# Side-chain replacements in a minibinder against a Bacteroidota TPM domain-containing protein

The site on this TPM domain-containing protein from Bacteroidota posed a mixed chemical problem. An exposed strand edge offered backbone hydrogen bonds, while the surface around it interspersed aromatic and aliphatic side chains with charges of both signs. A binder had to cover the nonpolar parts while accommodating their polar neighbours.

Target sequence: MAKDSLTEQERKAVIAAIEDAELATSGEIRVHLESHCKGDHLDRAAELFTMLKMHKTELRNGVLFYLALKDHKFAILGDKGINEKVPDHFWEDIRDHMQGLFREGKLAQGLSEGIRMAGEQLKAHFPYQKNDRNELSDDISFGQ

Starting design, a 63-residue minibinder: QESSLEQLRRWLRRWIEALKNGPPDSWPVFLIMFNWDDPETPEARAAYEEARAEARAIMRRAQ

All structures and binding effects were computed rather than measured, and may be mistaken. Each mutant was built on and compared with the baseline, the best design up to that point. Replaced residues were always the binder's, and the residues they touched were the target's.

1. The first mutant combined isoleucine 32 to valine, aspartate 37 to serine and aspartate 38 to lysine. Ile32, in the binder's strand, paired with the Ile76 backbone and touched Trp91, Glu92 and Arg95; in the following loop, Asp37 hydrogen-bonded to His72 and Arg103, and Asp38 to Gln99. Carrying these replacements, the binder was predicted to attach about as firmly as the baseline, which was retained. Val32 kept the pairing and the Arg95 contact, Ser37 still bonded to His72, and Lys38 made a backbone bond to Arg103. The loop apparently did not depend on its two acidic side chains.

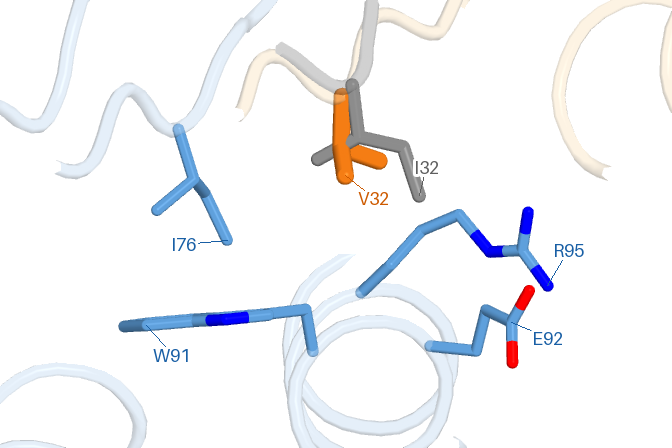
Isoleucine 32 to valine near target Ile76, Trp91, Glu92 and Arg95, with the old side chain gray, the new one orange and target residues blue. The close-ups each come from a single predicted structure, whose polar contacts are dashed; the text goes by what most predictions agree on, which may be fewer bonds.

2. Phenylalanine 30 to arginine altered a strand residue that lay against Asn83 and Trp91. The mutant underperformed the baseline in the prediction and was dropped. No reliable bound structure emerged, so new contacts could not be assigned. A charged, flexible chain was probably a poor substitute for a ring beside Trp91.

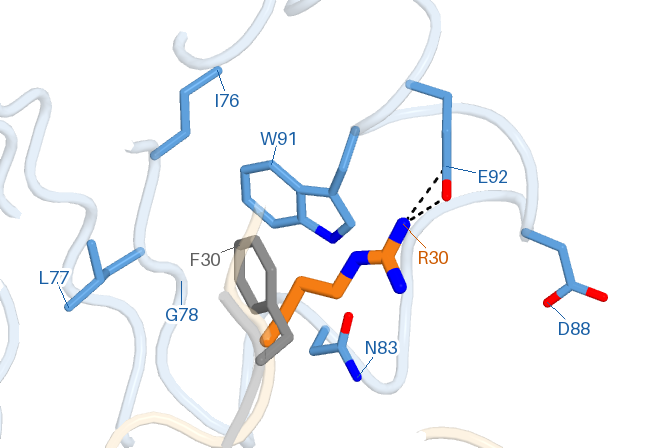
Phenylalanine 30 to arginine, with target residues including Gly78, Asn83 and Trp91.

3. Leucine 31 to methionine, tryptophan 36 to glutamine and arginine 52 to isoleucine were made together. Leu31 touched Leu42 and Leu77, Trp36 nestled among residues including Leu67, His72, Phe74, Phe102 and Arg103, and Arg52 in the second helix formed a salt bridge with Glu92. The binder bearing all three was computed to bind less well, and the baseline stood. Its placement on the target was uncertain. Loss of the extensively packed indole was a plausible cause, but the replacements were not separated.

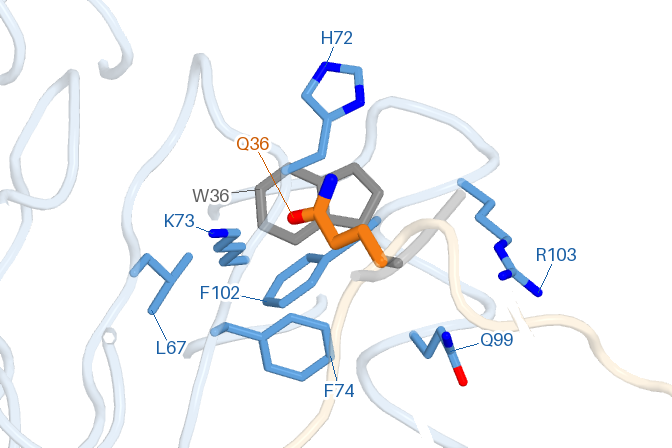
Tryptophan 36 to glutamine, with target residues including Leu67, His72, Phe74, Phe102 and Arg103.

4. Valine 29 to proline changed the loop just before the strand, where Val29 made a backbone hydrogen bond with Gly78 and touched Asp79, Lys80 and Asn83. This mutant was expected to come out far ahead, and it became the baseline. Pro29 lay against Phe49, and the Gly78 bond passed to the binder's Phe30. The binder's Trp27 gained a backbone bond to Arg60 and contact with Lys80, while its Pro28 left Phe49 and Leu77. Proline restricts the backbone and lacks an amide hydrogen, so it probably settled the loop into a better-fitting arrangement.

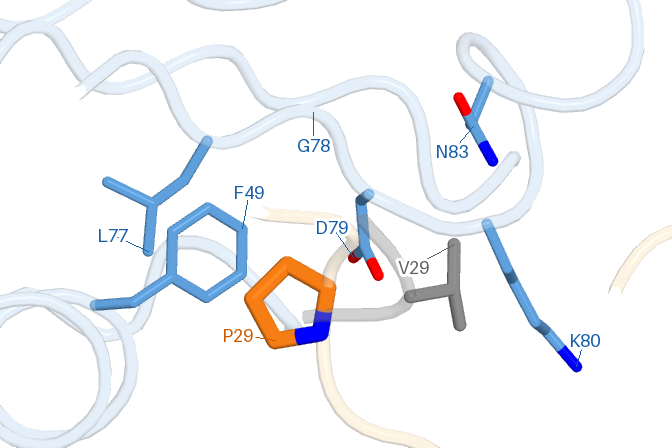
Valine 29 to proline, with target Phe49, Leu77, Gly78, Asp79, Lys80 and Asn83.

5. Phenylalanine 30 to glutamine replaced a residue that now bonded to Gly78 as well as touching Asn83 and Trp91. The modelled complex appeared far less stable than the baseline, and the replacement was discarded. Gln30 preserved the Gly78 and Asn83 contacts but lost Trp91. Together with the arginine result, this suggested that the position needed a nonpolar surface against the target's indole.

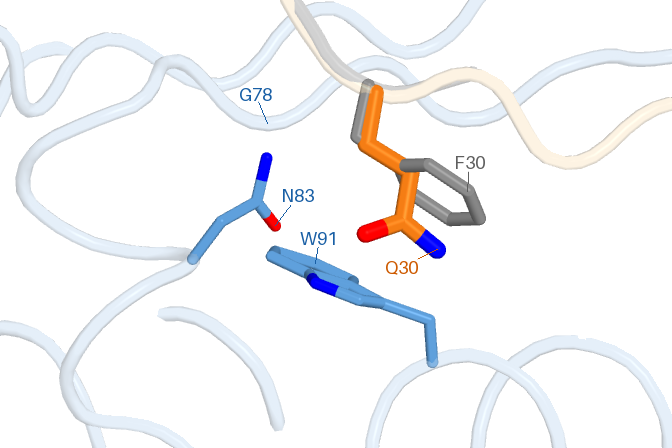
Phenylalanine 30 to glutamine, with target Gly78, Asn83 and Trp91.

6. Glutamate 40 to isoleucine affected a loop residue that rested on Arg95 and formed a salt bridge with it. Predicted binding was essentially unchanged, as was the baseline. Ile40 still lay against Arg95. Nonpolar contact may have compensated for the ion pair, which is often worth little when exposed to water.

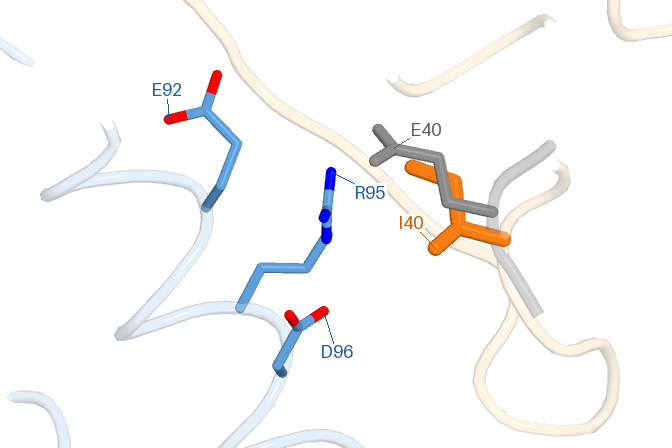
Glutamate 40 to isoleucine, with target Glu92, Arg95 and Asp96.

7. Phenylalanine 34 to tryptophan enlarged a strand residue that paired with the Phe74 backbone and touched Phe74, Arg95 and Gln99. The binder was predicted to hold on with about equal firmness, so Phe34 stayed. Trp34 kept the Phe74 and Arg95 contacts but not Gln99. The larger ring seemed to fit without adding anything useful.

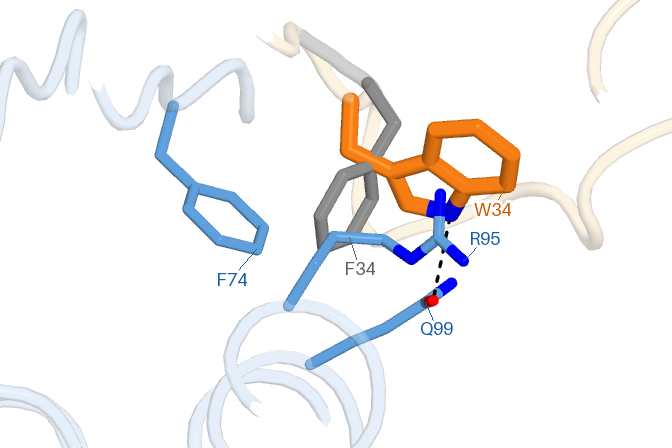
Phenylalanine 34 to tryptophan, with target Phe74, Arg95 and Gln99.

8. This mutant combined leucine 31 to alanine, isoleucine 32 to valine and methionine 59 to arginine. Leu31 touched Leu42, Ala75 and Leu77; Ile32 touched Ile76, Trp91, Glu92 and Arg95; and Met59 in the second helix only grazed Lys80 and Glu84. The mutant was predicted to outbind the baseline, and all three replacements were carried forward. Ala31 touched only Leu77, Val32 kept the isoleucine's partners, and Arg59 lay against Glu84. Smaller side chains may have seated the strand more easily, and a positive charge may have suited Glu84, but neither effect was isolated.

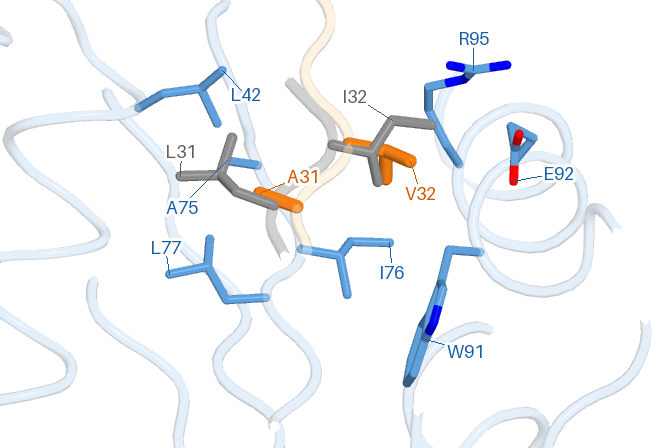
Isoleucine 32 to valine and leucine 31 to alanine, with target residues including Leu42, Ile76, Leu77 and Trp91.

9. Proline 28 to tyrosine changed a loop residue that made only glancing contact with Arg60 and Asp79. The binder bearing it underperformed the baseline in the calculation and was set aside. Tyr28 merely brushed Arg60, and the binder's Trp27 lost its backbone bond to that residue. The proline had probably served to shape the loop.

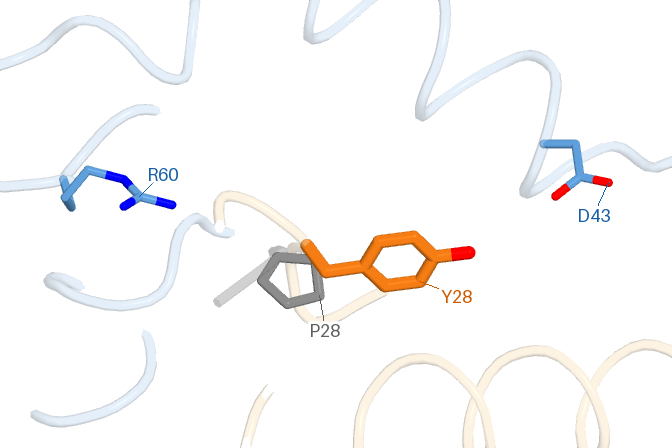
Proline 28 to tyrosine, with target Asp43 and Arg60.

10. Aspartate 37 to serine was made alone, at a residue that both touched and hydrogen-bonded to His72. The mutant was expected to come out level with the baseline and was not adopted. Ser37 kept the hydrogen bond, although the binder's Trp36 lost a bond to His72 and its Asp38 one to Gln99. A small polar group appeared sufficient here.

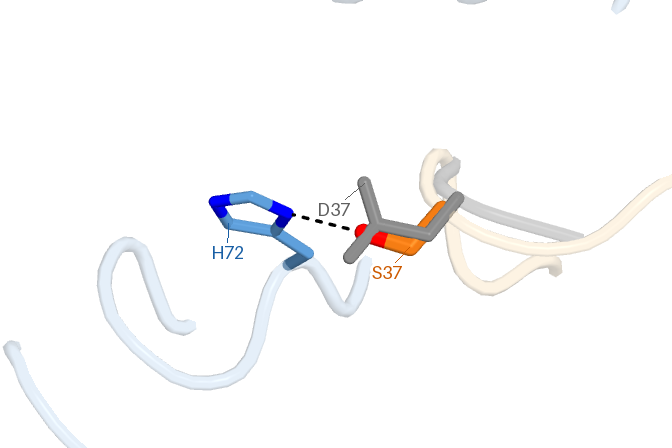
Aspartate 37 to serine, with target His72.

11. Arginine 59 to lysine altered the helix residue lying against Glu84. The modelled complex appeared about as stable as the baseline, so Arg59 remained. Lys59 only skimmed Asn83 and Glu84. Close contact was apparently unnecessary, although both residues were basic and the role of charge remained untested.

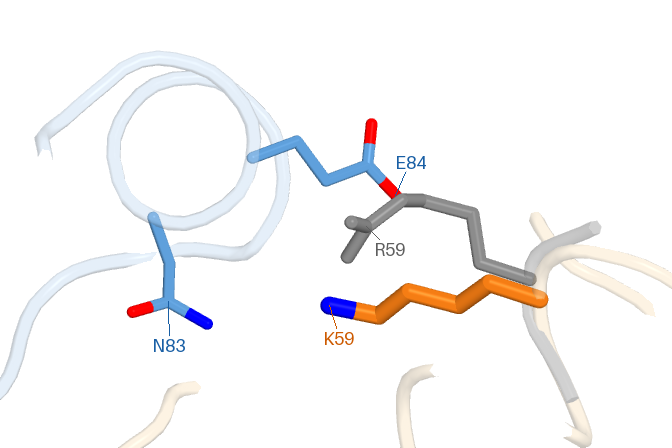
Arginine 59 to lysine, with target Asn83 and Glu84.

12. Valine 32 to isoleucine restored the original residue where Val32 touched Ile76, Trp91, Glu92 and Arg95. Computed binding was about the same, and the valine was kept. Ile32 had the same partners and backbone pairing. Either β-branched residue seemed to suit the strand, which pointed to position 31, position 59 or both as the source of the gain in mutant 8.

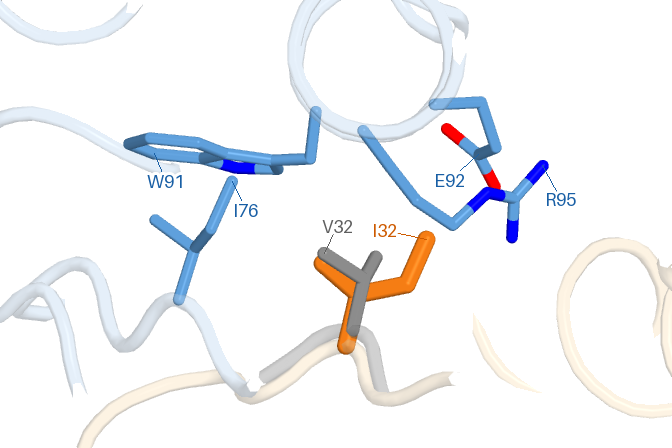
Valine 32 to isoleucine, with target Ile76, Trp91, Glu92 and Arg95.

13. Tryptophan 27 to tyrosine replaced a loop residue that lay against Lys80 and bonded through its backbone to Arg60. Carrying it, the binder was predicted to attach far less firmly, and the baseline was retained. Tyr27 kept both interactions, and only the contact of the binder's Val32 with Arg95 disappeared, so the contacts did not explain the size of the drop. The broader indole may have covered Lys80 better or supported the loop.

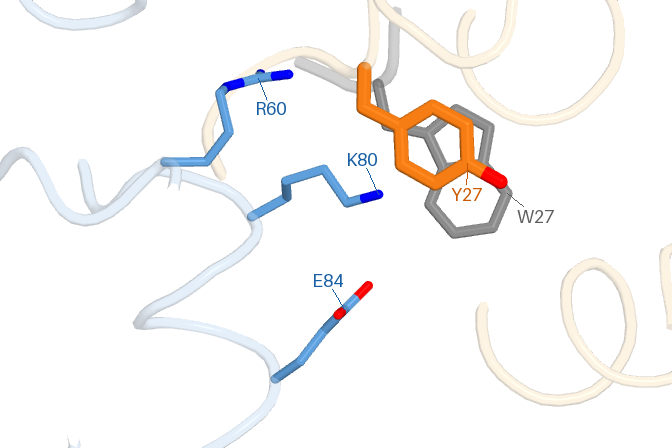
Tryptophan 27 to tyrosine, with target Arg60, Lys80 and Glu84.

14. Proline 28 to arginine returned to the residue at the fringe of Arg60 and Asp79. The mutant underperformed the baseline in the prediction and was not kept. Arg28 found no consistent partner, while the binder's Asp25 lost its bond to Arg60 and its Trp27 left Lys80. As with tyrosine, removing the proline disturbed neighbouring contacts, consistent with a role in holding the loop's shape.

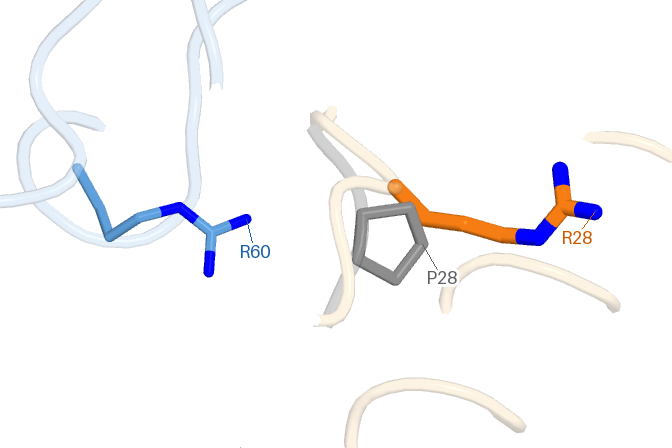
Proline 28 to arginine, with target Arg60.

15. Arginine 52 to glutamine changed the helix residue that formed a salt bridge with Glu92. The binder bearing it was predicted to outperform the baseline and took its place. Gln52 hydrogen-bonded to Asn83, the binder's Glu49 came to rest on His89, and its Val32 lost contact with Glu92 and Arg95. The shorter, neutral amide may have let the helix sit more comfortably than the ion pair had allowed.

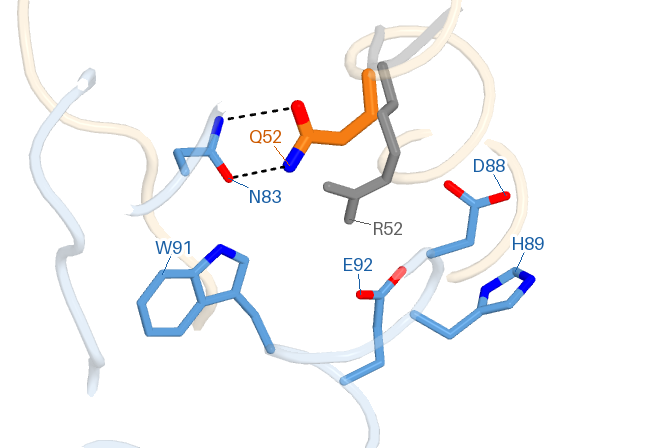
Arginine 52 to glutamine, with target Asn83, Asp88, His89, Trp91 and Glu92.

16. Phenylalanine 34 to tryptophan was repeated on this baseline, where Phe34 still touched Phe74, Arg95 and Gln99. The mutant was expected to finish level with it, and Phe34 was kept. Trp34 maintained the backbone pairing but packed only against Arg95. The pairing possibly mattered more than the choice of ring.

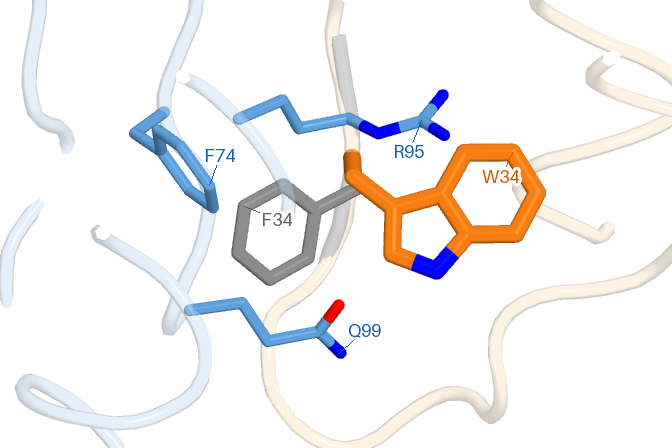
Phenylalanine 34 to tryptophan, with target Phe74, Arg95 and Gln99.

17. Methionine 33 to glycine removed a strand side chain that touched His41 and Leu42. The computed complex appeared as stable as the baseline, which stood. Gly33 made only faint contacts. The binder's Phe34 gained a backbone bond to His41 and its Trp11 a bond to Asp43, while its Arg10 lost a salt bridge with Asp40. These adjustments may have offset the missing side chain.

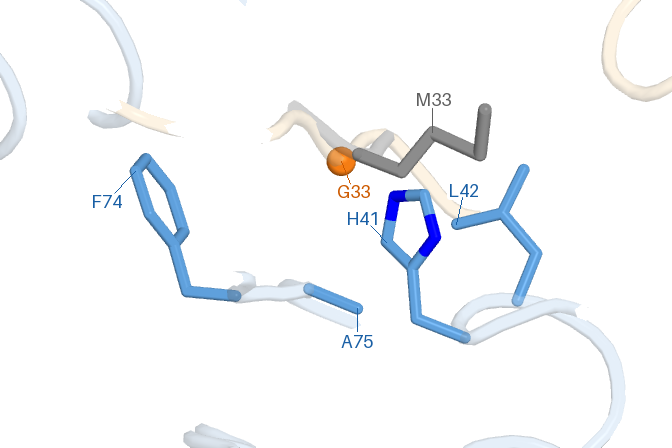
Methionine 33 to glycine, with target His41, Leu42, Phe74 and Ala75.

18. Glutamate 40 to isoleucine was also repeated, with Glu40 bridging to Arg95 and lying near the like-charged Asp96. Predicted binding was again about unchanged, and Glu40 remained. Ile40 rested against Arg95. Removing an attraction and a repulsion together may have had little net effect.

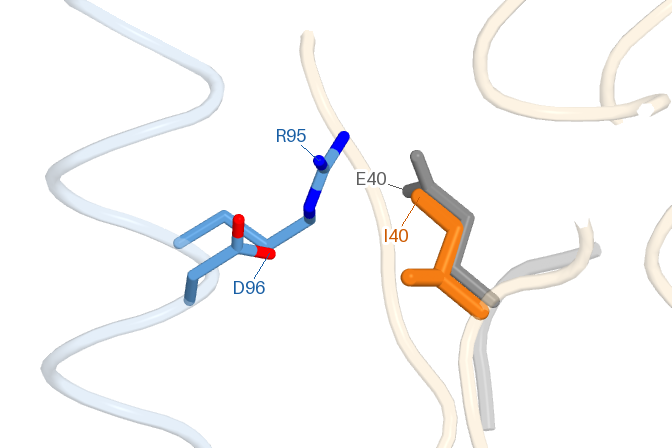
Glutamate 40 to isoleucine, with target Arg95 and Asp96.

19. Glutamate 49 to lysine reversed the charge of a helix residue touching His89. The binder was predicted to attach about as firmly as before, so the baseline was kept. Lys49 had no lasting partner on the target, suggesting that the His89 contact contributed little.

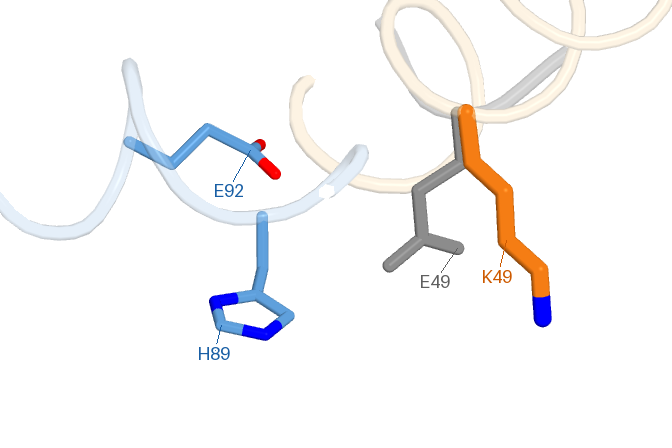
Glutamate 49 to lysine, with target His89 and Glu92.

The best design was mutant 15, which carried valine 29 to proline, leucine 31 to alanine, isoleucine 32 to valine, arginine 52 to glutamine and methionine 59 to arginine. It was predicted to bind far better than the starting design, and its interface was modelled with confidence.

Final sequence: QESSLEQLRRWLRRWIEALKNGPPDSWPPFAVMFNWDDPETPEARAAYEEAQAEARAIRRRAQ

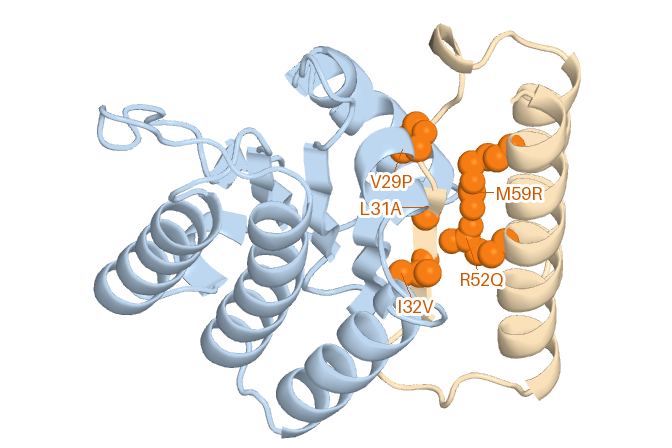
The final complex, with the target pale blue, the binder pale orange and side chains that differ from the start shown as orange spheres.

The predictions favored a binder whose strand paired through positions 30, 32 and 34 with the target's Gly78, Ile76 and Phe74, preceded by a conformationally restricted loop. That loop did best with tryptophan at 27 against Lys80, proline at 28, and proline at 29 against Phe49 and Leu77. Position 30 favored an aromatic ring against Trp91, and position 52 a neutral amide within reach of Asn83. The binder's Trp36 packed extensively by Phe74 and Phe102 and seemed worth preserving, though it was never replaced alone. Alanine at 31 and arginine at 59 were favored only as part of a combined mutant.

Position 32 accepted valine or isoleucine and position 34 phenylalanine or tryptophan, while the replacements tried at 33, 37, 40 and 49 made little predicted difference. The predictions argued against polar or charged residues at 30, a smaller ring at 27 and loss of the proline at 28. Overall, they favored loop shape and well-placed aromatic rings over the retention of individual salt bridges.